# A nanobody against Enterococcus faecium DNA topoisomerase III

The nanobody covers a patch of strands and adjoining loops on DNA topoisomerase III from Enterococcus faecium, where a tryptophan and a tyrosine lie among small hydrophobic residues and several lysines.

Target sequence: MKAASEKQEAARHLGICPKCQEQEVLLYQKVAACTSEACDFKLWTTIAKKKLTATQLKEIIQNSRTSQPVKGLKGQKGSFEATIVLKEDFTTGFEFSEKKKTNFKKRTRRTTK

Starting nanobody: QVQLVESGGGLVQSGDSLRLSCTASGRILRFYELGWYRQAPGKRRELVADIADEHNINYADSVKGRFTISRDNTKDTVYLQMNSLKPEDTAVYYCNAEEVRTGERYWGKGTQVTVSS

Here is the predicted structure of the unmutated complex.
């Protein structure tokens, strides 16, 4: 009980806030938010209908991007995948990889800017 | 403590538009998801729309394309623009604020919307 509670509490700590660079970001039910009363940094735990894992949230907090594209995001035209990035204004954005060439395709298409 | 006051309800004809407003008391709603729910006689209270920010908006299927939720944090106000109203939209509409770190919810007293055919 106590060891599991301490492990769960440690998992709630996502790293140093990228905005204020002084306080930690804690994981709550719907949001990861800076603990500083003076900082308004937050990151929603669900993006494009996809609930992000604590690991993915840590990656965004610590490295400003997920390490791999996130699958199962829902857009107006159906499901898509993208790297989730933290923009300069500390809101979230999507980064799409260029499609790799295949033996049957002669053109690479980019899906985002 | 958050208090919510709705306005803008009334009696209208089918096809009309209404705009509901809900103003929150208190200084800051930055950690609140805001929303509109409705309850028709004999039915459960159901979500109409909620908004965390411009990237996190949800609508009930029955109102998509007709209703638009928005928020103005400088006025601590959430709006529901209701276009192409139908008799099936008749209900008491409730404003809701949820503190997203704790899950605590606050409700307004509701405003009646009645759509006659």
């Amino acid at each position: 009980m106590k060891a599991a509670s301490e492990k769960q509490e440690a998992a709630r700590h996502l790293g140093i806030c990228p905005k204020c660079q002084e306080q930690e970001v804690l994981l709550y039910q719907k949001v990861a938010a800076c603990t500083s009363e003076a900082c308004d940094f937050k990151l929603w735990t669900t993006i494009a209908k996809k609930k992000l894992t604590a690991t993915q949230l840590k990656e965004i907090i610590q490295n400003s991007r997920t390490s791999q594209p996130v699958k199962g995001l829902k857009g107006q035209k159906g499901s898509f995948e993208a790297t989730i990035v933290l923009k300069e204004d500390f809101t979230t954005g999507f980064e799409f990889s260029e499609k790799k060439k295949t033996n049957f395709k002669k053109r690479t298409r980019r899906t985002t800017k | 403590q958050v208090q919510l006051v709705e306005s803008g309800g009334g009696l209208v004809q089918s096809g009309d538009s209404l705009r509901l407003s809900c103003t929150a008391s208190g200084r800051i709603l930055r950690f609140y998801e805001l929303g509109w729910y409705r309850q028709a006689p004999g039915k459960r209270r159901e979500l109409v729309a909620d908004i965390a920010d411009e990237h996190n908006i949800n609508y009930a299927d029955s109102v998509k394309g007709r209703f638009t939720i928005s928020r103005d944090n400088t006025k601590d106000t959430v709006y529901l623009q209701m276009n192409s109203l139908k008799p099936e939209d008749t209900a008491v509409y409730y404003c809701n604020a949820e503190e997203v770190r704790t899950g605590e919810r606050y409700w307004g007293k509701g405003t009646q919307v009645t759509v006659s055919s």

All structures and outcomes here are computed, and none has been checked by experiment. Numbering runs sequentially along each chain and follows no antibody scheme.

At the start, the binder's CDR1 lies near target D40 and K42, CDR2 against target W44, and CDR3 along target Y28 to V31. Each candidate is made from the working design, the best so far, and compared with it.

## CDR2 and CDR3 around target W44 and Y28

The first candidate is N56Y/G103R. In CDR2, N56 grazes target W44 and T46, while G103 in CDR3 has no lasting contact. Put simply, the pair is predicted to make the binder stick less tightly. No reliable pose emerges, so neither added bulk nor added charge can be singled out. The starting design stays.

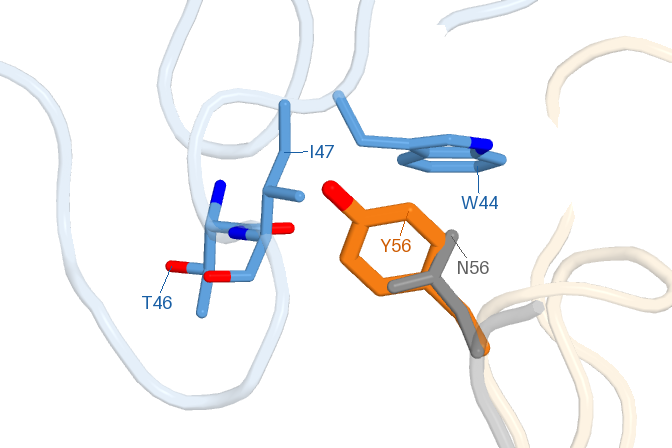
N56Y laid onto the earlier design's pose near target W44, T46 and I47, with the old side chain gray, the new one orange and target residues blue. Dashes in these pictures mark polar contacts in a single prediction; some don't hold up in repeat predictions, and the text doesn't count them.

T102Y replaces a CDR3 threonine that has no steady partner. The prediction flags it as probably tighter than the working design. Y102 packs on target Y28, and backbone hydrogen bonds form from binder V100 to target K30 and from binder R101 to target Q29, although binder N58 loses its bond to target K49. The aromatic contact may hold the loop where the backbones can pair. T102Y is carried forward.

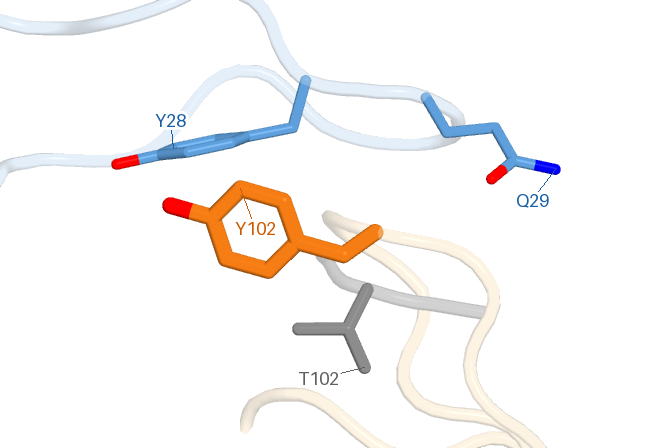
T102Y beside target Y28 and Q29.

R101Q changes the neighboring arginine, which rests on target Y28 and bonds through its backbone to target Q29. Due to this mutation, the modelled interaction is severely undermined. The binder cannot be placed with confidence. Glutamine has the same backbone, so arginine's reach or charge probably matters.

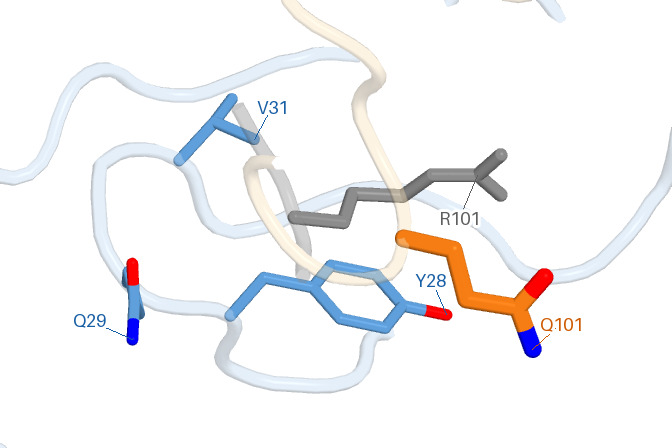
R101Q with target Y28, Q29 and V31.

## CDR1 and CDR3 from target Y28 to K42

F31L replaces a CDR1 ring lying against target V31 and A33. Relative to the working design, it makes the nanobody a poorer predicted binder. L31 leans on target K42 instead, which suggests that leucine cannot cover those small hydrophobic residues as the broad ring does.

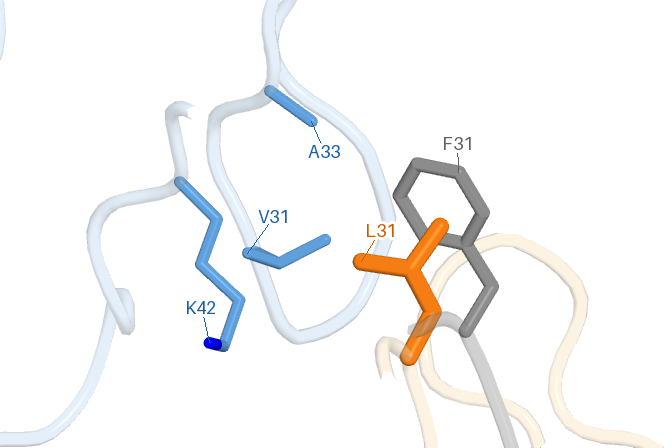
F31L among target V31, A33 and K42.

E99R/Y102T reverses the charge at E99, which has no stable contact, and removes the CDR3 ring touching target Y28. Predicted binding after the pair: sharply reduced. No dependable pose remains. Losing the tyrosine presumably hurts, but this is also the starting sequence with only E99R added, so the charge reversal may carry its own cost.

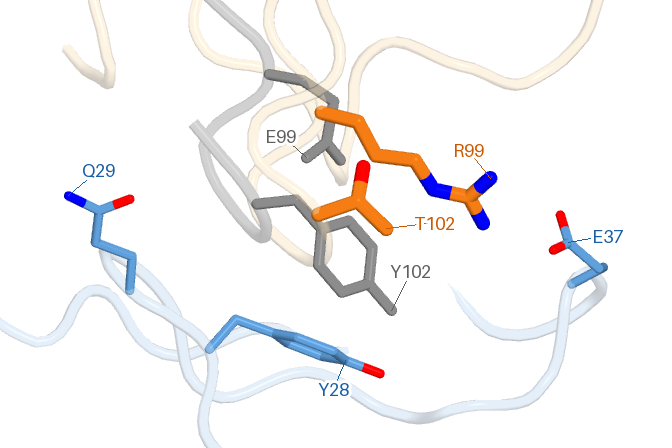
E99R/Y102T with target Y28, Q29 and E37.

R30K alters a CDR1 arginine that packs on target D40 and hydrogen-bonds to the backbone of target C39 and F41. Introduced into the binder, it compromises the computed affinity. The lysine keeps the packing and a backbone bond to target K42, and gains a salt bridge with D40, while binder H55 meets target F94. However, the C39 and F41 bonds vanish and the charge sits near target K19, which may outweigh the gains.

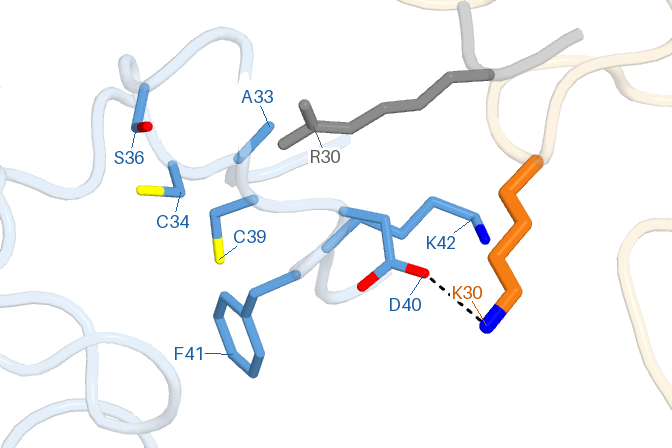
R30K with target C39, D40, F41 and K42.

## The interface rim and the CDR3 tip

N56S shortens a CDR2 residue that only brushes target W44. In short, the binder is expected to stick about as before. Serine makes no persistent contact, suggesting that the asparagine contributes little. The working design keeps N56.

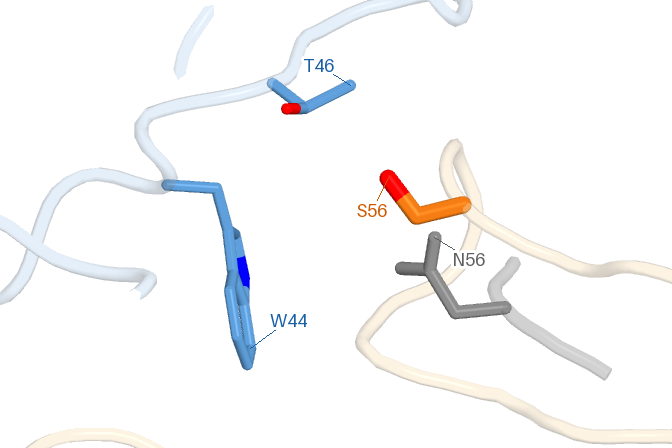
N56S near target W44 and T46.

R101K/Y102I changes both CDR3 residues on target Y28, one of which also pairs with the backbone of target Q29. This candidate is flagged as probably far looser in the prediction. It has no trustworthy pose. A positive charge beside a hydrophobic residue is apparently not enough, though the two mutations cannot be judged separately.

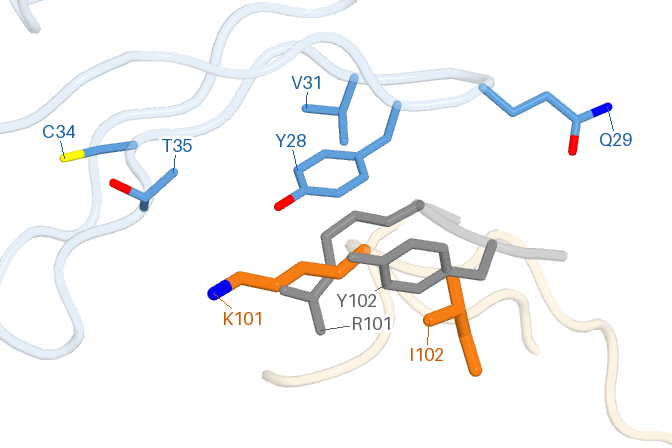
R101K/Y102I with target Y28, Q29 and V31.

R27K swaps one basic residue for another at a CDR1 position with no regular contact. The swap leaves the modelled interaction essentially undisturbed. Lysine also finds no partner, as expected of a position outside the interface, and is not adopted.

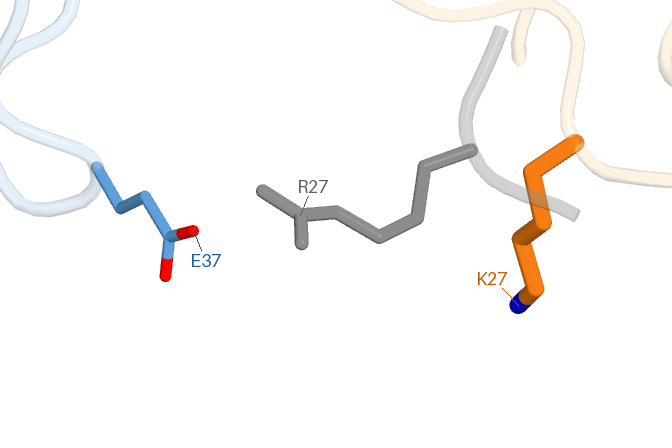
R27K with target E37.

Y102L puts an aliphatic side chain in place of the ring on target Y28. Compared with the working design, the result is a poorer binder in the model. L102 has no steady contact, and the backbone bonds to target Q29 and K30 both disappear. This supports the idea that the ring positions CDR3.

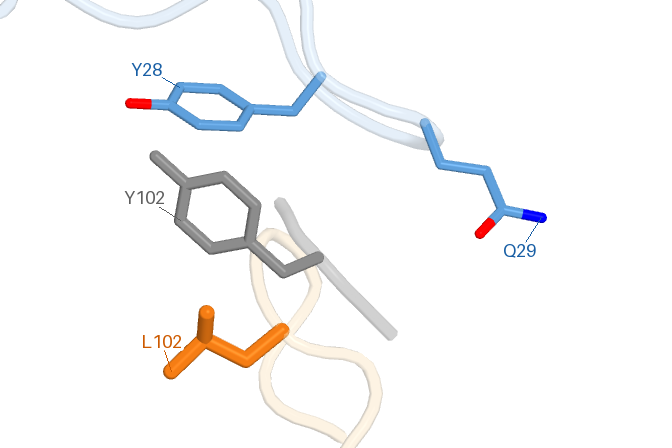
Y102L beside target Y28 and Q29.

Y102S exchanges the same ring on target Y28 for a small polar group. Computed binding after the mutation: reduced, tentatively. The pose is too uncertain to read, but a hydroxyl alone seems no substitute for tyrosine.

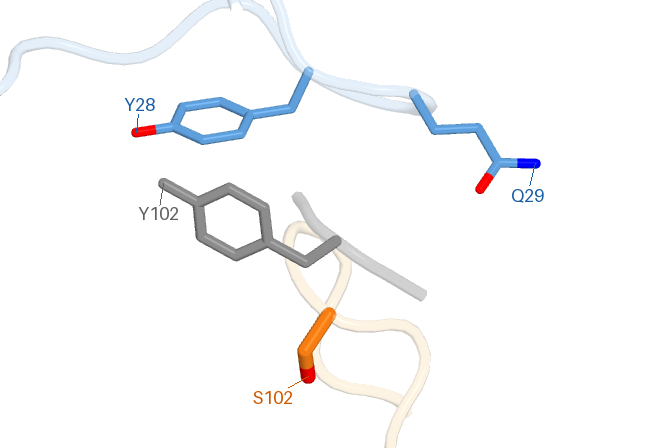
Y102S beside target Y28 and Q29.

R101F/Y102N again replaces both partners of target Y28, moving the aromatic ring one position earlier. Together the mutations give a lower predicted affinity. F101 packs on target Y28, V31 and A33, while N102 holds no contact. Binder E33 gains packing on target K30 and W44, and binder D53 on W44. These additions apparently fail to replace what arginine and tyrosine supply together.

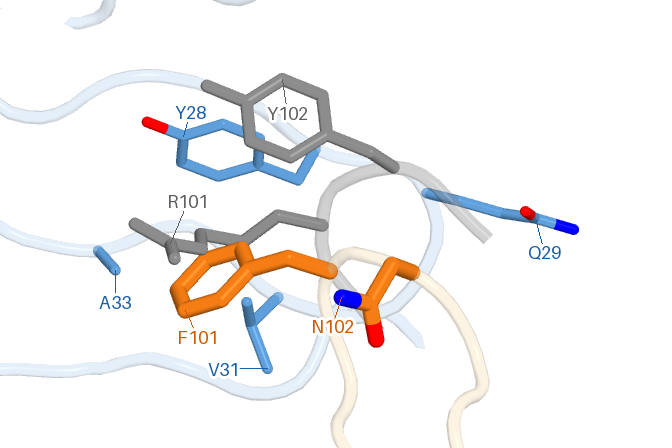
R101F/Y102N with target Y28, Q29, V31 and A33.

## Around target K30 and W44

E33L removes a CDR1 carboxylate that forms a salt bridge with target K30. Put simply, the binder is predicted to hold on much as before. L33 only skims that lysine. The bridge seems dispensable, perhaps because binder E98 can also pair with it. E33 stays.

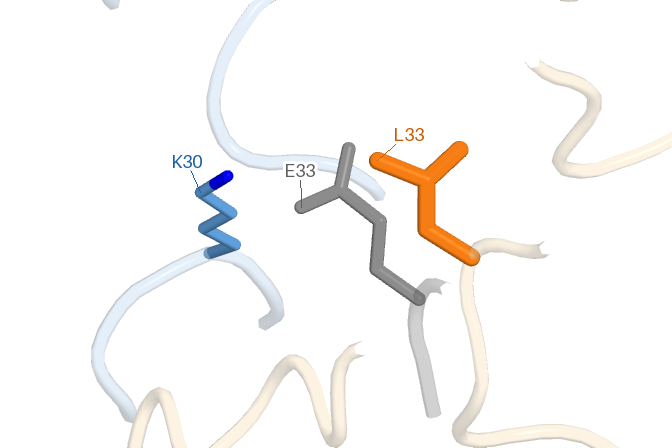
E33L next to target K30.

A52G deletes a CDR2 methyl group that presses on target W44. The model flags it as probably tighter than the working design. Glycine hardly reaches the tryptophan, but binder D53 now packs there, and binder H55 packs on target T92 and bonds to its backbone. Extra room or backbone freedom may let CDR2 settle differently. A52G joins T102Y.

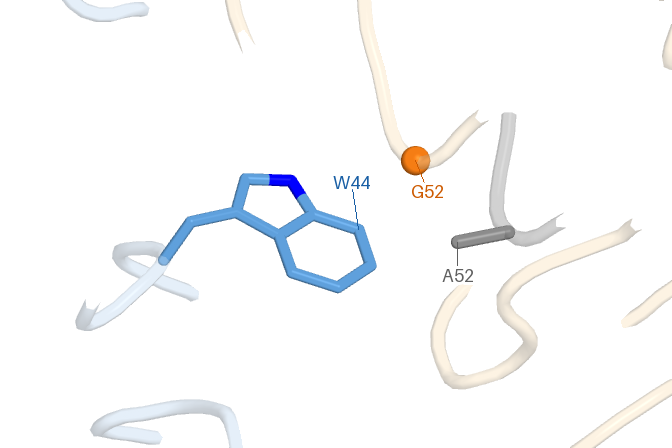
A52G next to target W44.

N56V replaces the asparagine lightly touching target W44 and T46. With this mutation, the computed interaction is reinforced. V56 packs on W44, binder F31 gains target D40, and binder R101 gains target A33, while the new D53 packing and the contacts with target T92 are lost. A compact hydrophobic group plausibly suits the indole better than asparagine or serine does. N56V is kept.

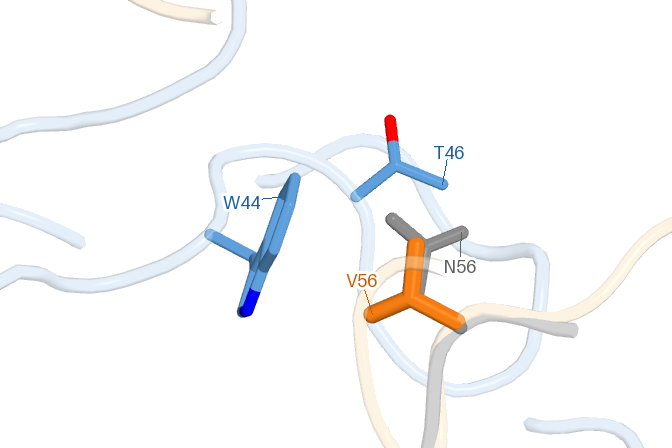
N56V near target W44 and T46.

## Across the three CDRs

R101F, now alone, changes the arginine that contacts target Y28, A33 and the Q29 backbone. Against the working design, it yields a weaker predicted binder. F101 retains all of this and adds target V31. Binder E33 packs on target K30, and binder R105 no longer sits close to that like charge. The contacts do not explain the loss.

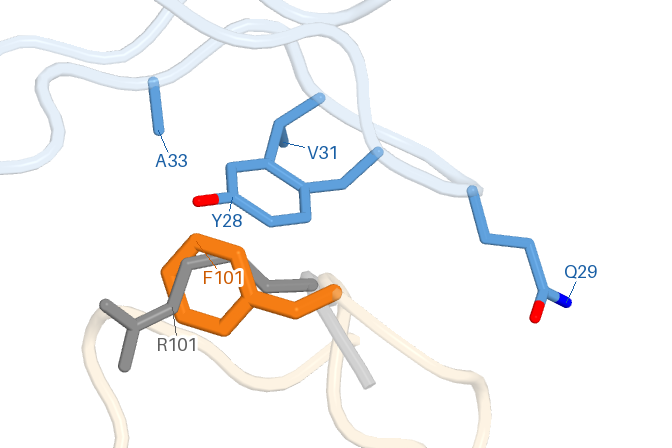
R101F with target Y28, Q29, V31 and A33.

G52A restores the methyl where glycine just grazes target W44. Expected binding after the reversal: reduced. Alanine packs on W44 again and binder R30 bonds to the backbone of target C39, but binder F31 leaves target D40 and K42, and binder H55 loses its backbone bond with target A48. One local contact seems to cost a better fit elsewhere, so G52 stays.

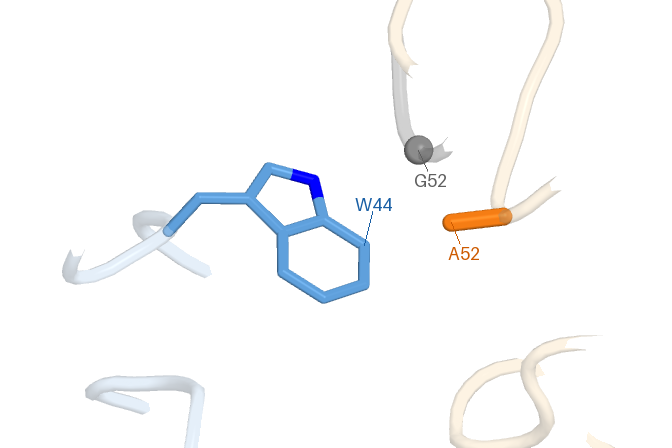
G52A next to target W44.

I28F/R30S changes two CDR1 residues: I28 has no consistent contact, and R30 packs on target D40 and bonds through its backbone to target K42. Introduced together, they improve the predicted affinity. F28 brushes target E37, S30 keeps the backbone bond, and binder R105 is no longer near target K30. These small shifts offer no clear explanation, and neither mutation can be credited alone. Both are kept.

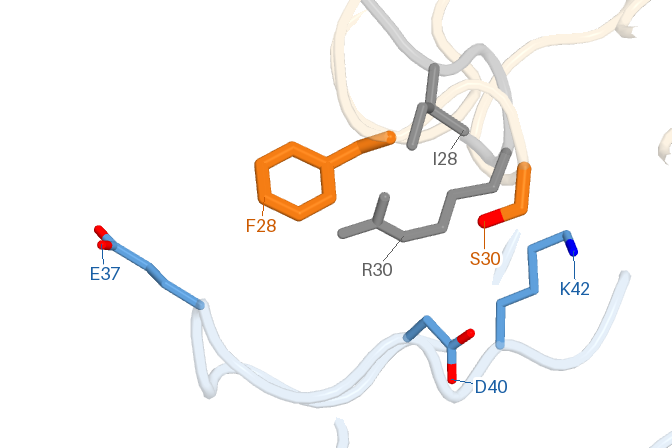
I28F/R30S with target E37, D40 and K42.

## The whole interface

The best design carries I28F/R30S/A52G/N56V/T102Y. It is predicted to bind far better than the start, with a confidently modelled interface.

Final nanobody: QVQLVESGGGLVQSGDSLRLSCTASGRFLSFYELGWYRQAPGKRRELVADIGDEHVINYADSVKGRFTISRDNTKDTVYLQMNSLKPEDTAVYYCNAEEVRYGERYWGKGTQVTVSS

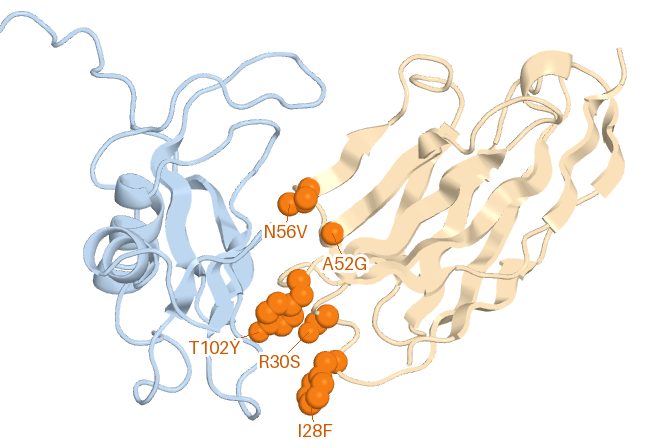
The final complex, with the target pale blue, the binder pale orange and side chains that differ from the start as orange spheres.

In CDR3, the predictions favor arginine at 101 and tyrosine at 102, both against target Y28. The loop's backbone pairs with target Q29 and K30, and binder V100 covers target V31 and W44. In CDR2, they favor glycine at 52 and a compact hydrophobic valine at 56 beside target W44, to which binder D53 hydrogen-bonds. In CDR1, they prefer phenylalanine at 31 and the combination of F28 with S30, whose backbone bonds to target K42.

Binder E33 and E98 both form salt bridges with target K30, though leucine is tolerated at 33, as is lysine at 27. The predictions argue against replacing binder R101 or Y102, and against F31L, R30K, alanine at 52, N56Y/G103R and probably E99R. Added packing or a new salt bridge does not by itself improve predicted binding here, so each mutation is best judged by how all three loops sit afterward.